# Designing a minibinder for an HTH arsR-type protein

The target is an HTH arsR-type domain-containing protein from unclassified Deltaproteobacteria.

Target sequence: MRDLSDFFKVLADEARLQMLWLLFQRNELCVCDLMSVLDIGQSKASRHLAALRAARLVNDRKVGAWTYYSLRRDTDPMRQAQIEQLRVWMATRPNIALLNERLEVLMKQKECQPSCERS

Starting binder: GLTVKEVFAKILAEESEELLEENNVDLEDEDEREIFEGFLGVSKAVFKANFGDKEDKLDEATDEEVDEIKKLVKILRSLAVSLLEELRKENQ

Predicted starting complex, target first:
């Protein structure tokens, strides 16, 4: 009940929508990746990720000192199908292309150096 | 003709009315009202993210822009319907 109504409210924030978009593009990202692509501070990123986790939209996984986030995929298939339609539609929009470019640049840099270890 | 911002406002109003009527949304129920208000908020946020640089343009919206805005709002309406169905199932 509360989780269902909170789910829609969580999606009503531009930064949280952009975080979800980035997690659509990669199976898993650490908090520093999200901070870097979105150009937001750790406090703001942590607050948004906590809201996404409380709404059961993301899971976290700790590896040493790092926390990684991924999309939760364990819920109603109808809701997942509707979210997939949103993803497909958003993939063709010009405003999303900048986020994709920044993510690709970041990921190419990480192939040369481990992420989050020196952030 | 209508600008991109005016097209969005018109489509959002039309889809909002349809959402309320087709699903018999009970705006006195706090949870159903919050789902509806969430639909409005997400629609505005996604519109801003994808059309924000065109929001202040006075140019008439193209047929392609109108179609894309319709697709956006209809997808989000479908998400709202799904949430209403889950809410009502759990309350039974």
């Amino acid at each position: 009940m509360r989780d269902l109504s909170d789910f829609f409210k969580v999606l009503a924030d531009e930064a949280r929508l952009q975080m979800l978009w980035l997690l659509f593009q990669r199976n898993e990202l650490c908090v520093c990746d999200l901070m870097s692509v979105l150009d937001i501070g750790q406090s703001k990123a942590s607050r948004h990720l906590a809201a996404l986790r409380a709404a059961r939209l993301v899971n976290d996984r700790k590896v040493g000192a790092w926390t990684y986030y991924s999309l939760r995929r364990d819920t109603d298939p109808m809701r997942q199908a509707q979210i997939e339609q949103l993803r497909v539609w958003m993939a063709t929009r010009p405003n999303i292309a900048l986020l994709n470019e920044r993510l690709e640049v970041l990921m190419k840099q990480k192939e040369c150096q481990p992420s989050c270890e020196r952030s | 003709g209508l600008t991109v911002k005016e097209v969005f406002a018109k489509i959002l109003a039309e889809e909002s009315e349809e959402l309320l009527e087709e699903n018999n949304v009970d705006l006195e129920d706090e949870d159903e009202r919050e789902i509806f208000e969430g639909f409005l908020g997400v629609s505005k946020a996604v519109f801003k993210a994808n059309f924000g640089d065109k929001e202040d343009k006075l140019d008439e919206a193209t047929d392609e822009e109108v179609d894309e805005i319709k697709k956006l709002v209809k997808i989000l309406r479908s998400l709202a319907v799904s949430l209403l169905e889950e809410l009502r199932k759990e309350n039974q």

All structures and changes in binding described here are computed, and no measurement has confirmed them.

## 1. p.Leu83Val

What happens when Leu83, in binder helix 3, shortens to valine? Predicted binding is about the same, so the starting design remains the current lead. Leucine rests against target Phe7 and Phe8, while valine meets Leu4 and Phe8, apparently trading one hydrophobic neighbor for another.

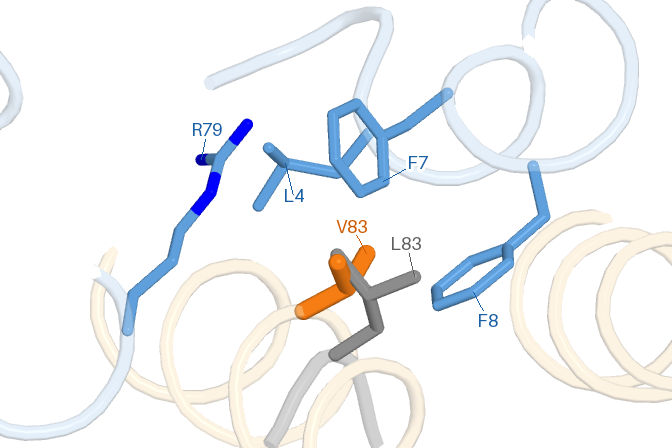
The p.Leu83Val swap near target Leu4, Phe7 and Phe8, with the old side chain gray, the new one orange and target residues blue. Each close-up shows one of several predicted models, with close polar atoms joined by dashes; the text goes by what most predictions agree on, which may be fewer bonds.

## 2. p.Asn50Gly

How does the binder respond when Asn50, in helix 2, becomes glycine? The modelled interface improves greatly, and this mutant becomes the current lead. Asparagine lies against target Trp89 and Arg93, which glycine only grazes. Elsewhere, binder Ser78 and Ser82 gain hydrogen bonds to target Gln82. Removing an awkward polar side chain may let the helices settle more closely.

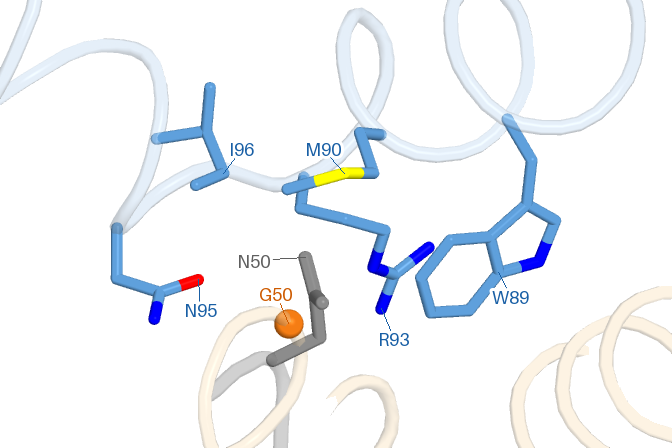
The p.Asn50Gly swap near target Trp89, Arg93 and Asn95.

## 3. p.Gly38Asp, p.Val42Tyr and p.Phe51Trp

What follows from enlarging three side chains along binder helix 2? The result is a large predicted loss, and the swaps are dropped. Asp38 reaches target Phe8 and Lys9, Tyr42 keeps valine's partners Phe8, Leu11 and Ala12, and Trp51 extends beyond Trp89 to Arg93 and Pro94. However, hydrogen bonds from binder Glu34 to target Ser5 and from binder Glu68 to target Trp89 disappear. Crowding is plausible, but no single swap can be blamed.

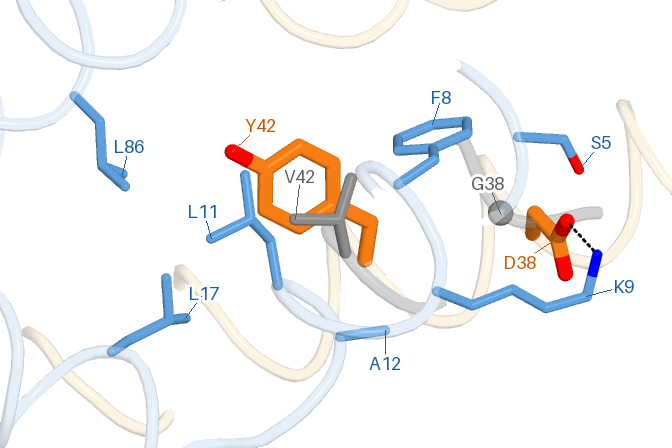
The p.Val42Tyr and p.Gly38Asp swaps near target Phe8, Lys9, Leu11 and Ala12.

## 4. p.Gly38Thr

How does threonine alone fare at binder position 38? The calculation shows no clear preference, so glycine stays. Glycine hardly reaches target Phe8, whereas threonine sits against both Phe8 and Lys9. Lost contacts with target Ser5 and Arg79 elsewhere may offset this.

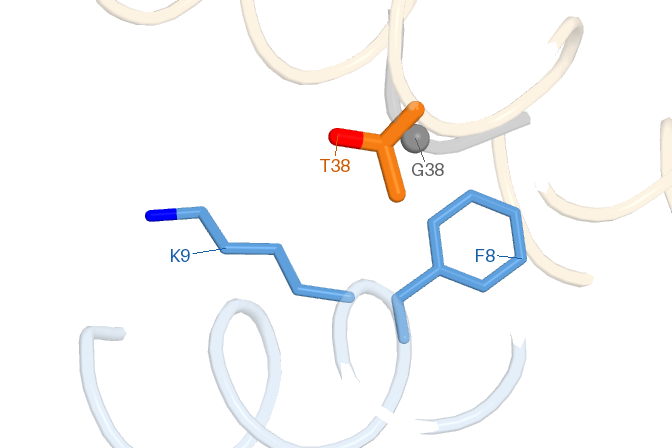
The p.Gly38Thr swap beside target Phe8 and Lys9.

## 5. p.Ile35Met

What does a flexible methionine do in place of Ile35, in binder helix 2? The modelled interface holds steady, and isoleucine is retained. Its packing against target Ser5 and Phe8 fades to a light touch with methionine, suggesting that these contacts contribute little.

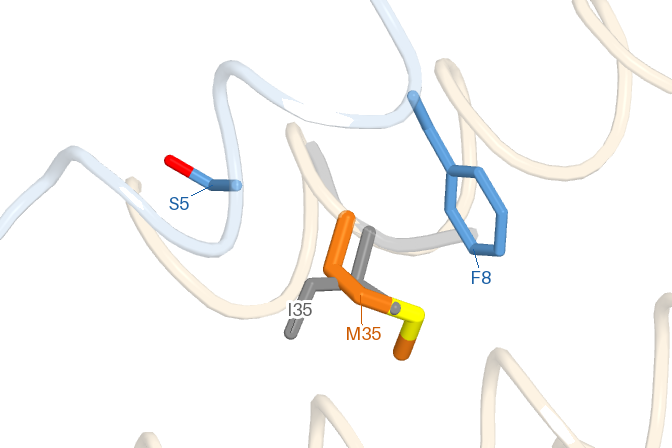
The p.Ile35Met swap beside target Ser5 and Phe8.

## 6. p.Leu79Met

And methionine for Leu79, in binder helix 3? This mutant is a better predicted binder and takes over as the current lead. Methionine keeps leucine's contacts with target Phe7, Phe8 and Gln82 but leaves Arg79. It gains no partner, so the contacts do not explain the result, though an unbranched chain may fit the aromatic rings more comfortably.

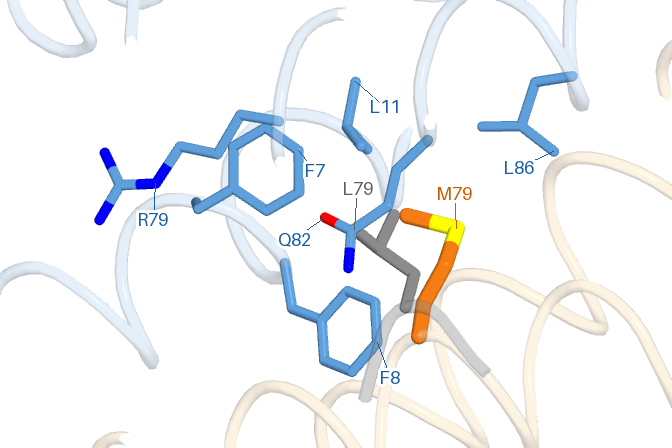
The p.Leu79Met swap among target Phe7, Phe8, Arg79 and Gln82.

## 7. p.Glu86Leu

What if Glu86, in binder helix 3, turns hydrophobic? The calculation disfavors leucine, and glutamate stays. Glutamate lies along target Leu4 and Met78, close to the like-charged Asp76. Leucine removes that possible repulsion but keeps only the Leu4 contact. Reaching Met78, or staying polar here, may matter more.

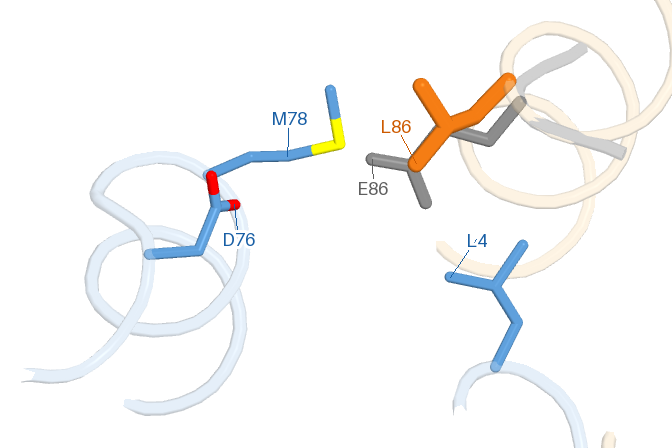
The p.Glu86Leu swap near target Leu4, Asp76 and Met78.

## 8. p.Asp31Glu

What comes of lengthening Asp31, in binder helix 2, while keeping its charge? Predicted binding scarcely moves, and the current lead stands. Aspartate brushes target Met1 and Arg2, and glutamate brushes only Arg2, so the extra reach secures no firm contact.

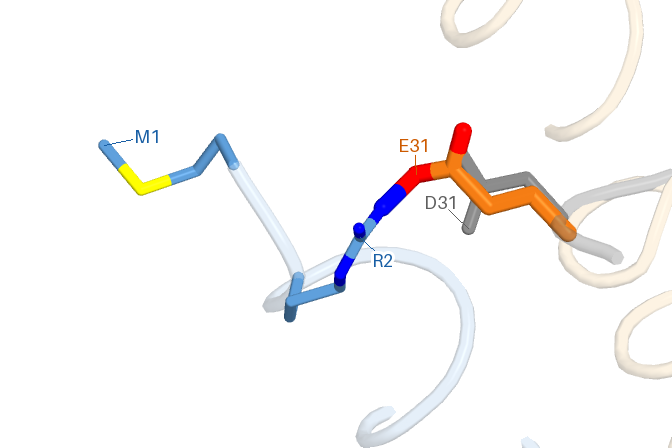
The p.Asp31Glu swap near target Met1 and Arg2.

## 9. p.Leu83Gln

How does a polar side chain perform at binder position 83? It is neither a predicted gain nor a loss, and leucine remains. Glutamine preserves the packing against target Leu4 and Phe8 and adds a hydrogen bond to the Leu4 backbone, while binder Ser82 loses its bond to target Gln82. Reach may count for more here than strict hydrophobicity.

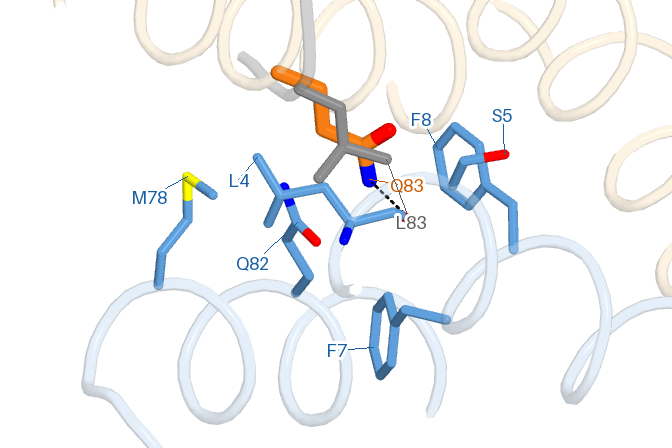
The p.Leu83Gln swap near target Leu4 and Phe8.

## 10. p.Ser82Met

What is the effect of replacing Ser82, in binder helix 3, with methionine? The modelled interface deteriorates, so the swap is set aside. Serine's hydrogen bond to target Gln82 gives way to packing against Met78. The same bond vanishes without a net penalty in the previous mutant, so methionine's bulk may also be involved.

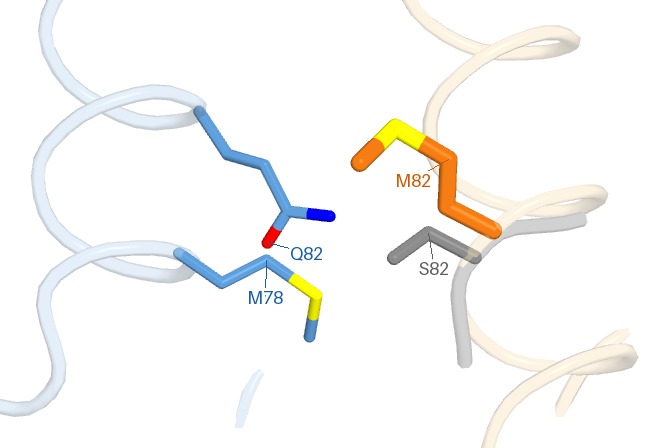
The p.Ser82Met swap beside target Met78 and Gln82.

## 11. p.Phe39Ile

How does isoleucine compare with Phe39 in binder helix 2? The two come out about even in the calculation, and phenylalanine is kept. Isoleucine makes real contact with target Phe8, which the ring only skims. Binder Ala80 loses its own Phe8 contact, however, perhaps cancelling the benefit.

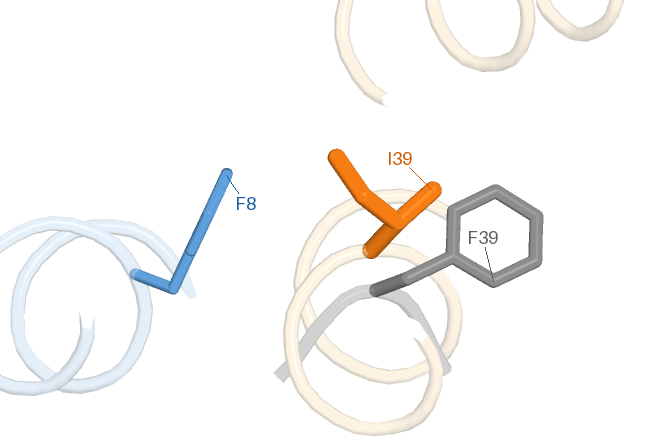
The p.Phe39Ile swap beside target Phe8.

## 12. p.Ile75Leu

What happens when the branch point of Ile75 moves, in binder helix 3? Predicted binding is essentially unchanged, as is the current lead. Isoleucine touches target Gln85 and Trp89, and leucine only Gln85, so this particular tryptophan contact seems dispensable.

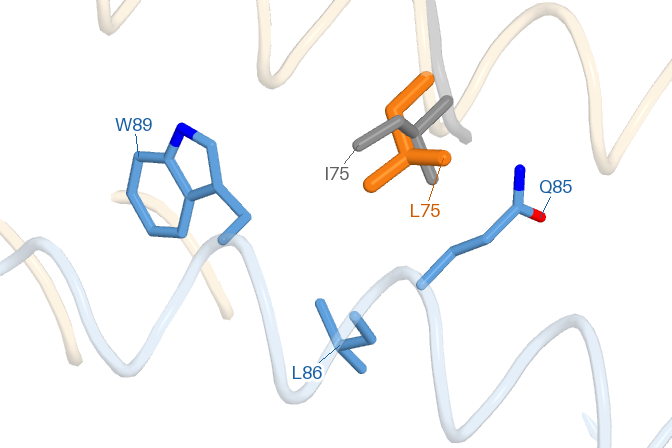
The p.Ile75Leu swap near target Gln85 and Trp89.

## 13. p.Ala45Val

How does the interface take valine in place of Ala45, in binder helix 2? The mutant is a comparable predicted binder and is not carried forward. Both side chains rest on the target loop at Ala12 and Asp13, and the added methyl groups find no new partner.

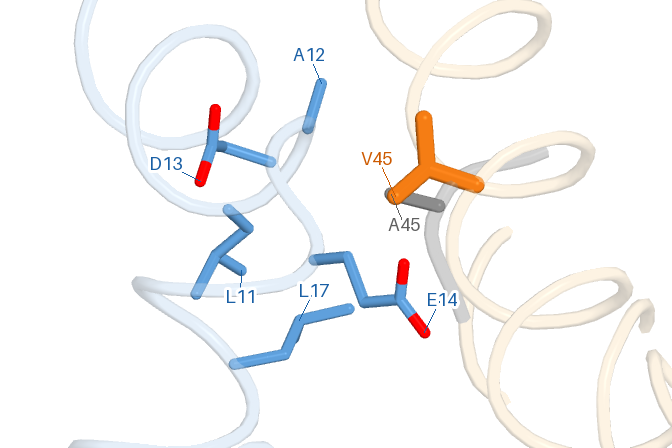
The p.Ala45Val swap against target Ala12 and Asp13.

## 14. p.Glu68Ala

What results from trimming Glu68, in binder helix 3, to alanine? The calculation favors this mutant, making it the current lead. Glutamate's packing and salt bridge with target Arg93 go, while the backbone hydrogen bond to Trp89 survives. Binder Glu64 now pairs with Arg93 instead, and may be better placed to do so.

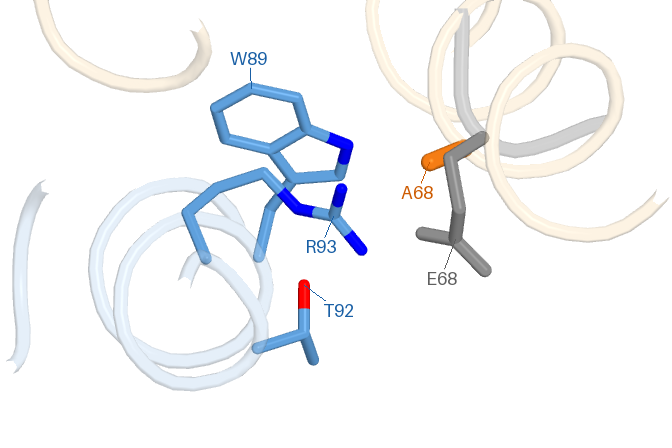
The p.Glu68Ala swap near target Trp89 and Arg93.

## 15. p.Leu83Ala

And the same trimming at binder Leu83? This mutant is a poorer predicted binder, so leucine stays. Alanine still touches target Leu4 but loses Phe8, and new polar contacts with Arg2 and Gln82 elsewhere do not compensate. Valine and glutamine both keep Phe8 and are tolerated, which suggests that this position needs to reach the ring.

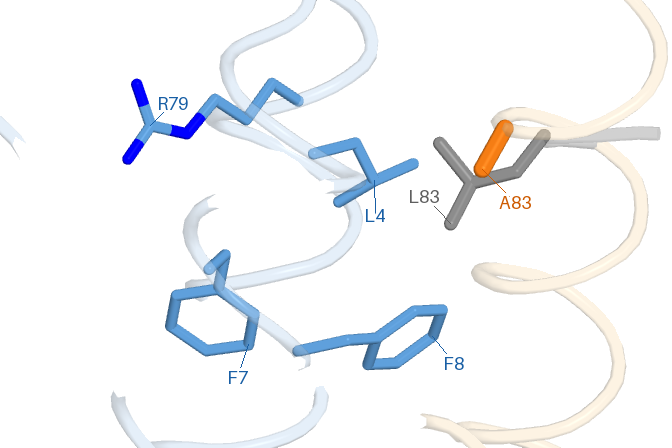
The p.Leu83Ala swap near target Leu4 and Phe8.

## 16. p.Leu87Phe

What does an aromatic ring do at position 87, late in binder helix 3? The modelled interface is no better or worse, and the swap is left behind. Leucine only grazes target Met1 and Leu4, whereas phenylalanine settles against Met1. A chain terminus is often mobile and may offer little to grip.

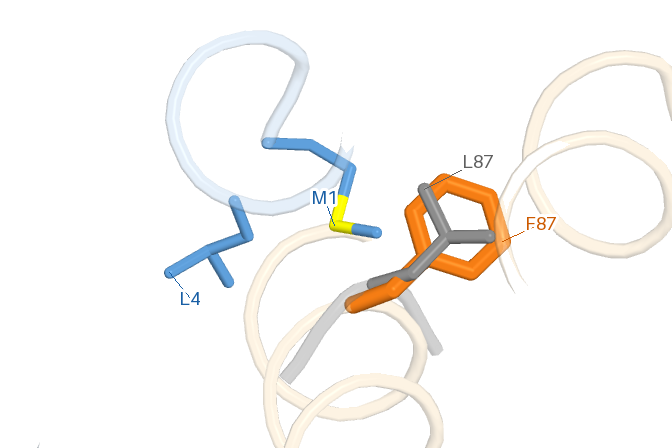
The p.Leu87Phe swap near target Met1 and Leu4.

## 17. p.Val46Leu, p.Ala49Val and p.Leu72Met

How do two swaps in binder helix 2 and one in helix 3 act together? They bring a predicted gain, and all three enter the current lead. Leu46 keeps target Leu17 and Trp89 while exchanging Leu86 for Met90. Val49 retains alanine's backbone hydrogen bond to target Asn95 and adds packing against Glu14, Leu17, Met90 and Ile96. Met72, like leucine before it, lies on target Trp89. Fuller hydrophobic packing is a likely reason, though no swap is tested alone.

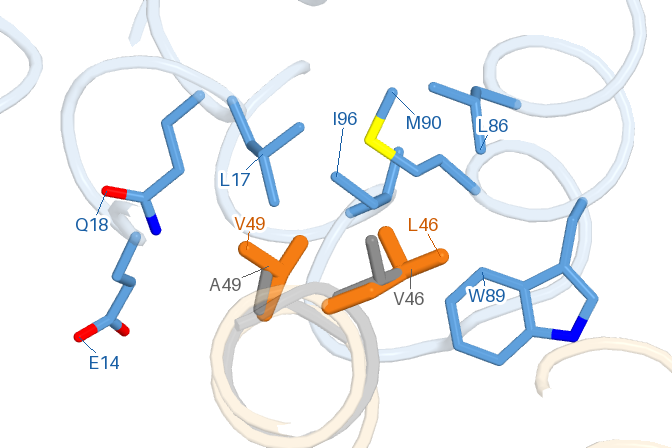
The p.Ala49Val and p.Val46Leu swaps among target Leu17, Trp89, Met90 and Ile96.

## 18. p.Lys48Leu

What happens when Lys48, in binder helix 2, loses its charge? The prediction stays level, and lysine is retained. Both lysine and leucine lie against target Glu14 without a salt bridge, so the contact probably depends on the carbon chain.

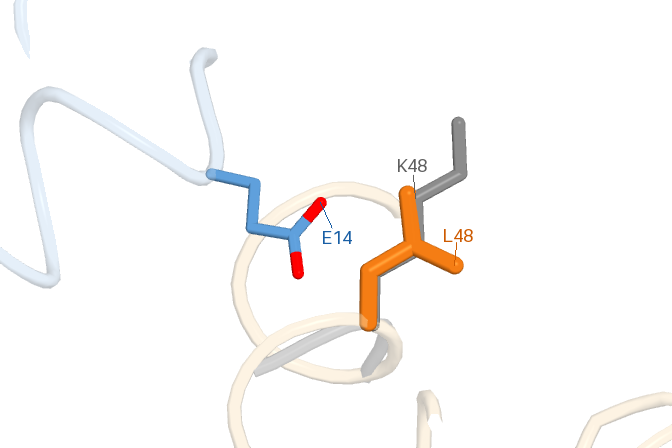
The p.Lys48Leu swap beside target Glu14.

## 19. p.Glu30Asp, p.Ala45Tyr and p.Ala80Thr

What is the combined effect of these swaps across binder helices 2 and 3? The modelled interface deteriorates sharply, and none is kept. Position 30 has no stable target contact either way, and Thr80 keeps alanine's contact with target Phe8. Tyr45 spreads beyond target Ala12 and Asp13 to Glu14, while binder Val49 loses target Met90 and binder Ile35 loses target Phe8. The tyrosine may wedge the surfaces apart, but its role is not isolated.

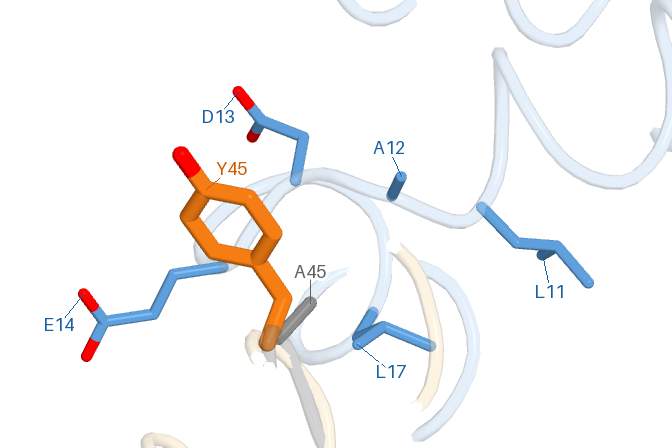
The p.Ala45Tyr swap near target Ala12, Asp13 and Glu14.

## What the target wants

The best design is mutant 17, a far better predicted binder than the start, with a confidently modelled interface. It carries p.Val46Leu, p.Ala49Val, p.Asn50Gly, p.Glu68Ala, p.Leu72Met and p.Leu79Met.

Final binder: GLTVKEVFAKILAEESEELLEENNVDLEDEDEREIFEGFLGVSKALFKVGFGDKEDKLDEATDEEVDAIKKMVKILRSMAVSLLEELRKENQ

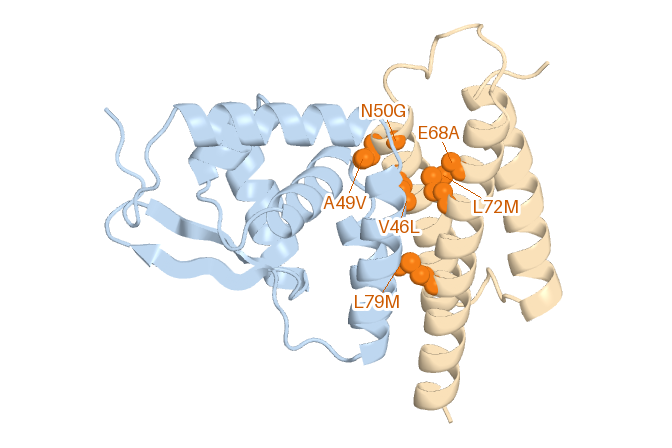
The final complex, with the target pale blue, the binder pale orange and side chains that differ from the start as orange spheres.

The predictions favor covering two hydrophobic patches with mostly aliphatic side chains. Around target Phe8, these are binder Val42, Met79 and a residue at 83 larger than alanine. Around target Leu17, Trp89 and Met90, they are binder Leu46, Val49 and Met72, supported as a group. Nearby, the calculation prefers glycine at binder position 50 and alanine at 68.

Polar contacts complete the modelled interface: binder Glu34 pairs with target Ser5 and Lys9, Asp53 with target Asn95, Glu64 with target Arg93, and Glu86 with target Arg79.

The predictions advise against methionine at binder position 82, leucine at 86 and alanine at 83. They also disfavor both combinations that put tyrosine against target Ala12, from binder position 42 or 45, although the accompanying swaps may share the blame.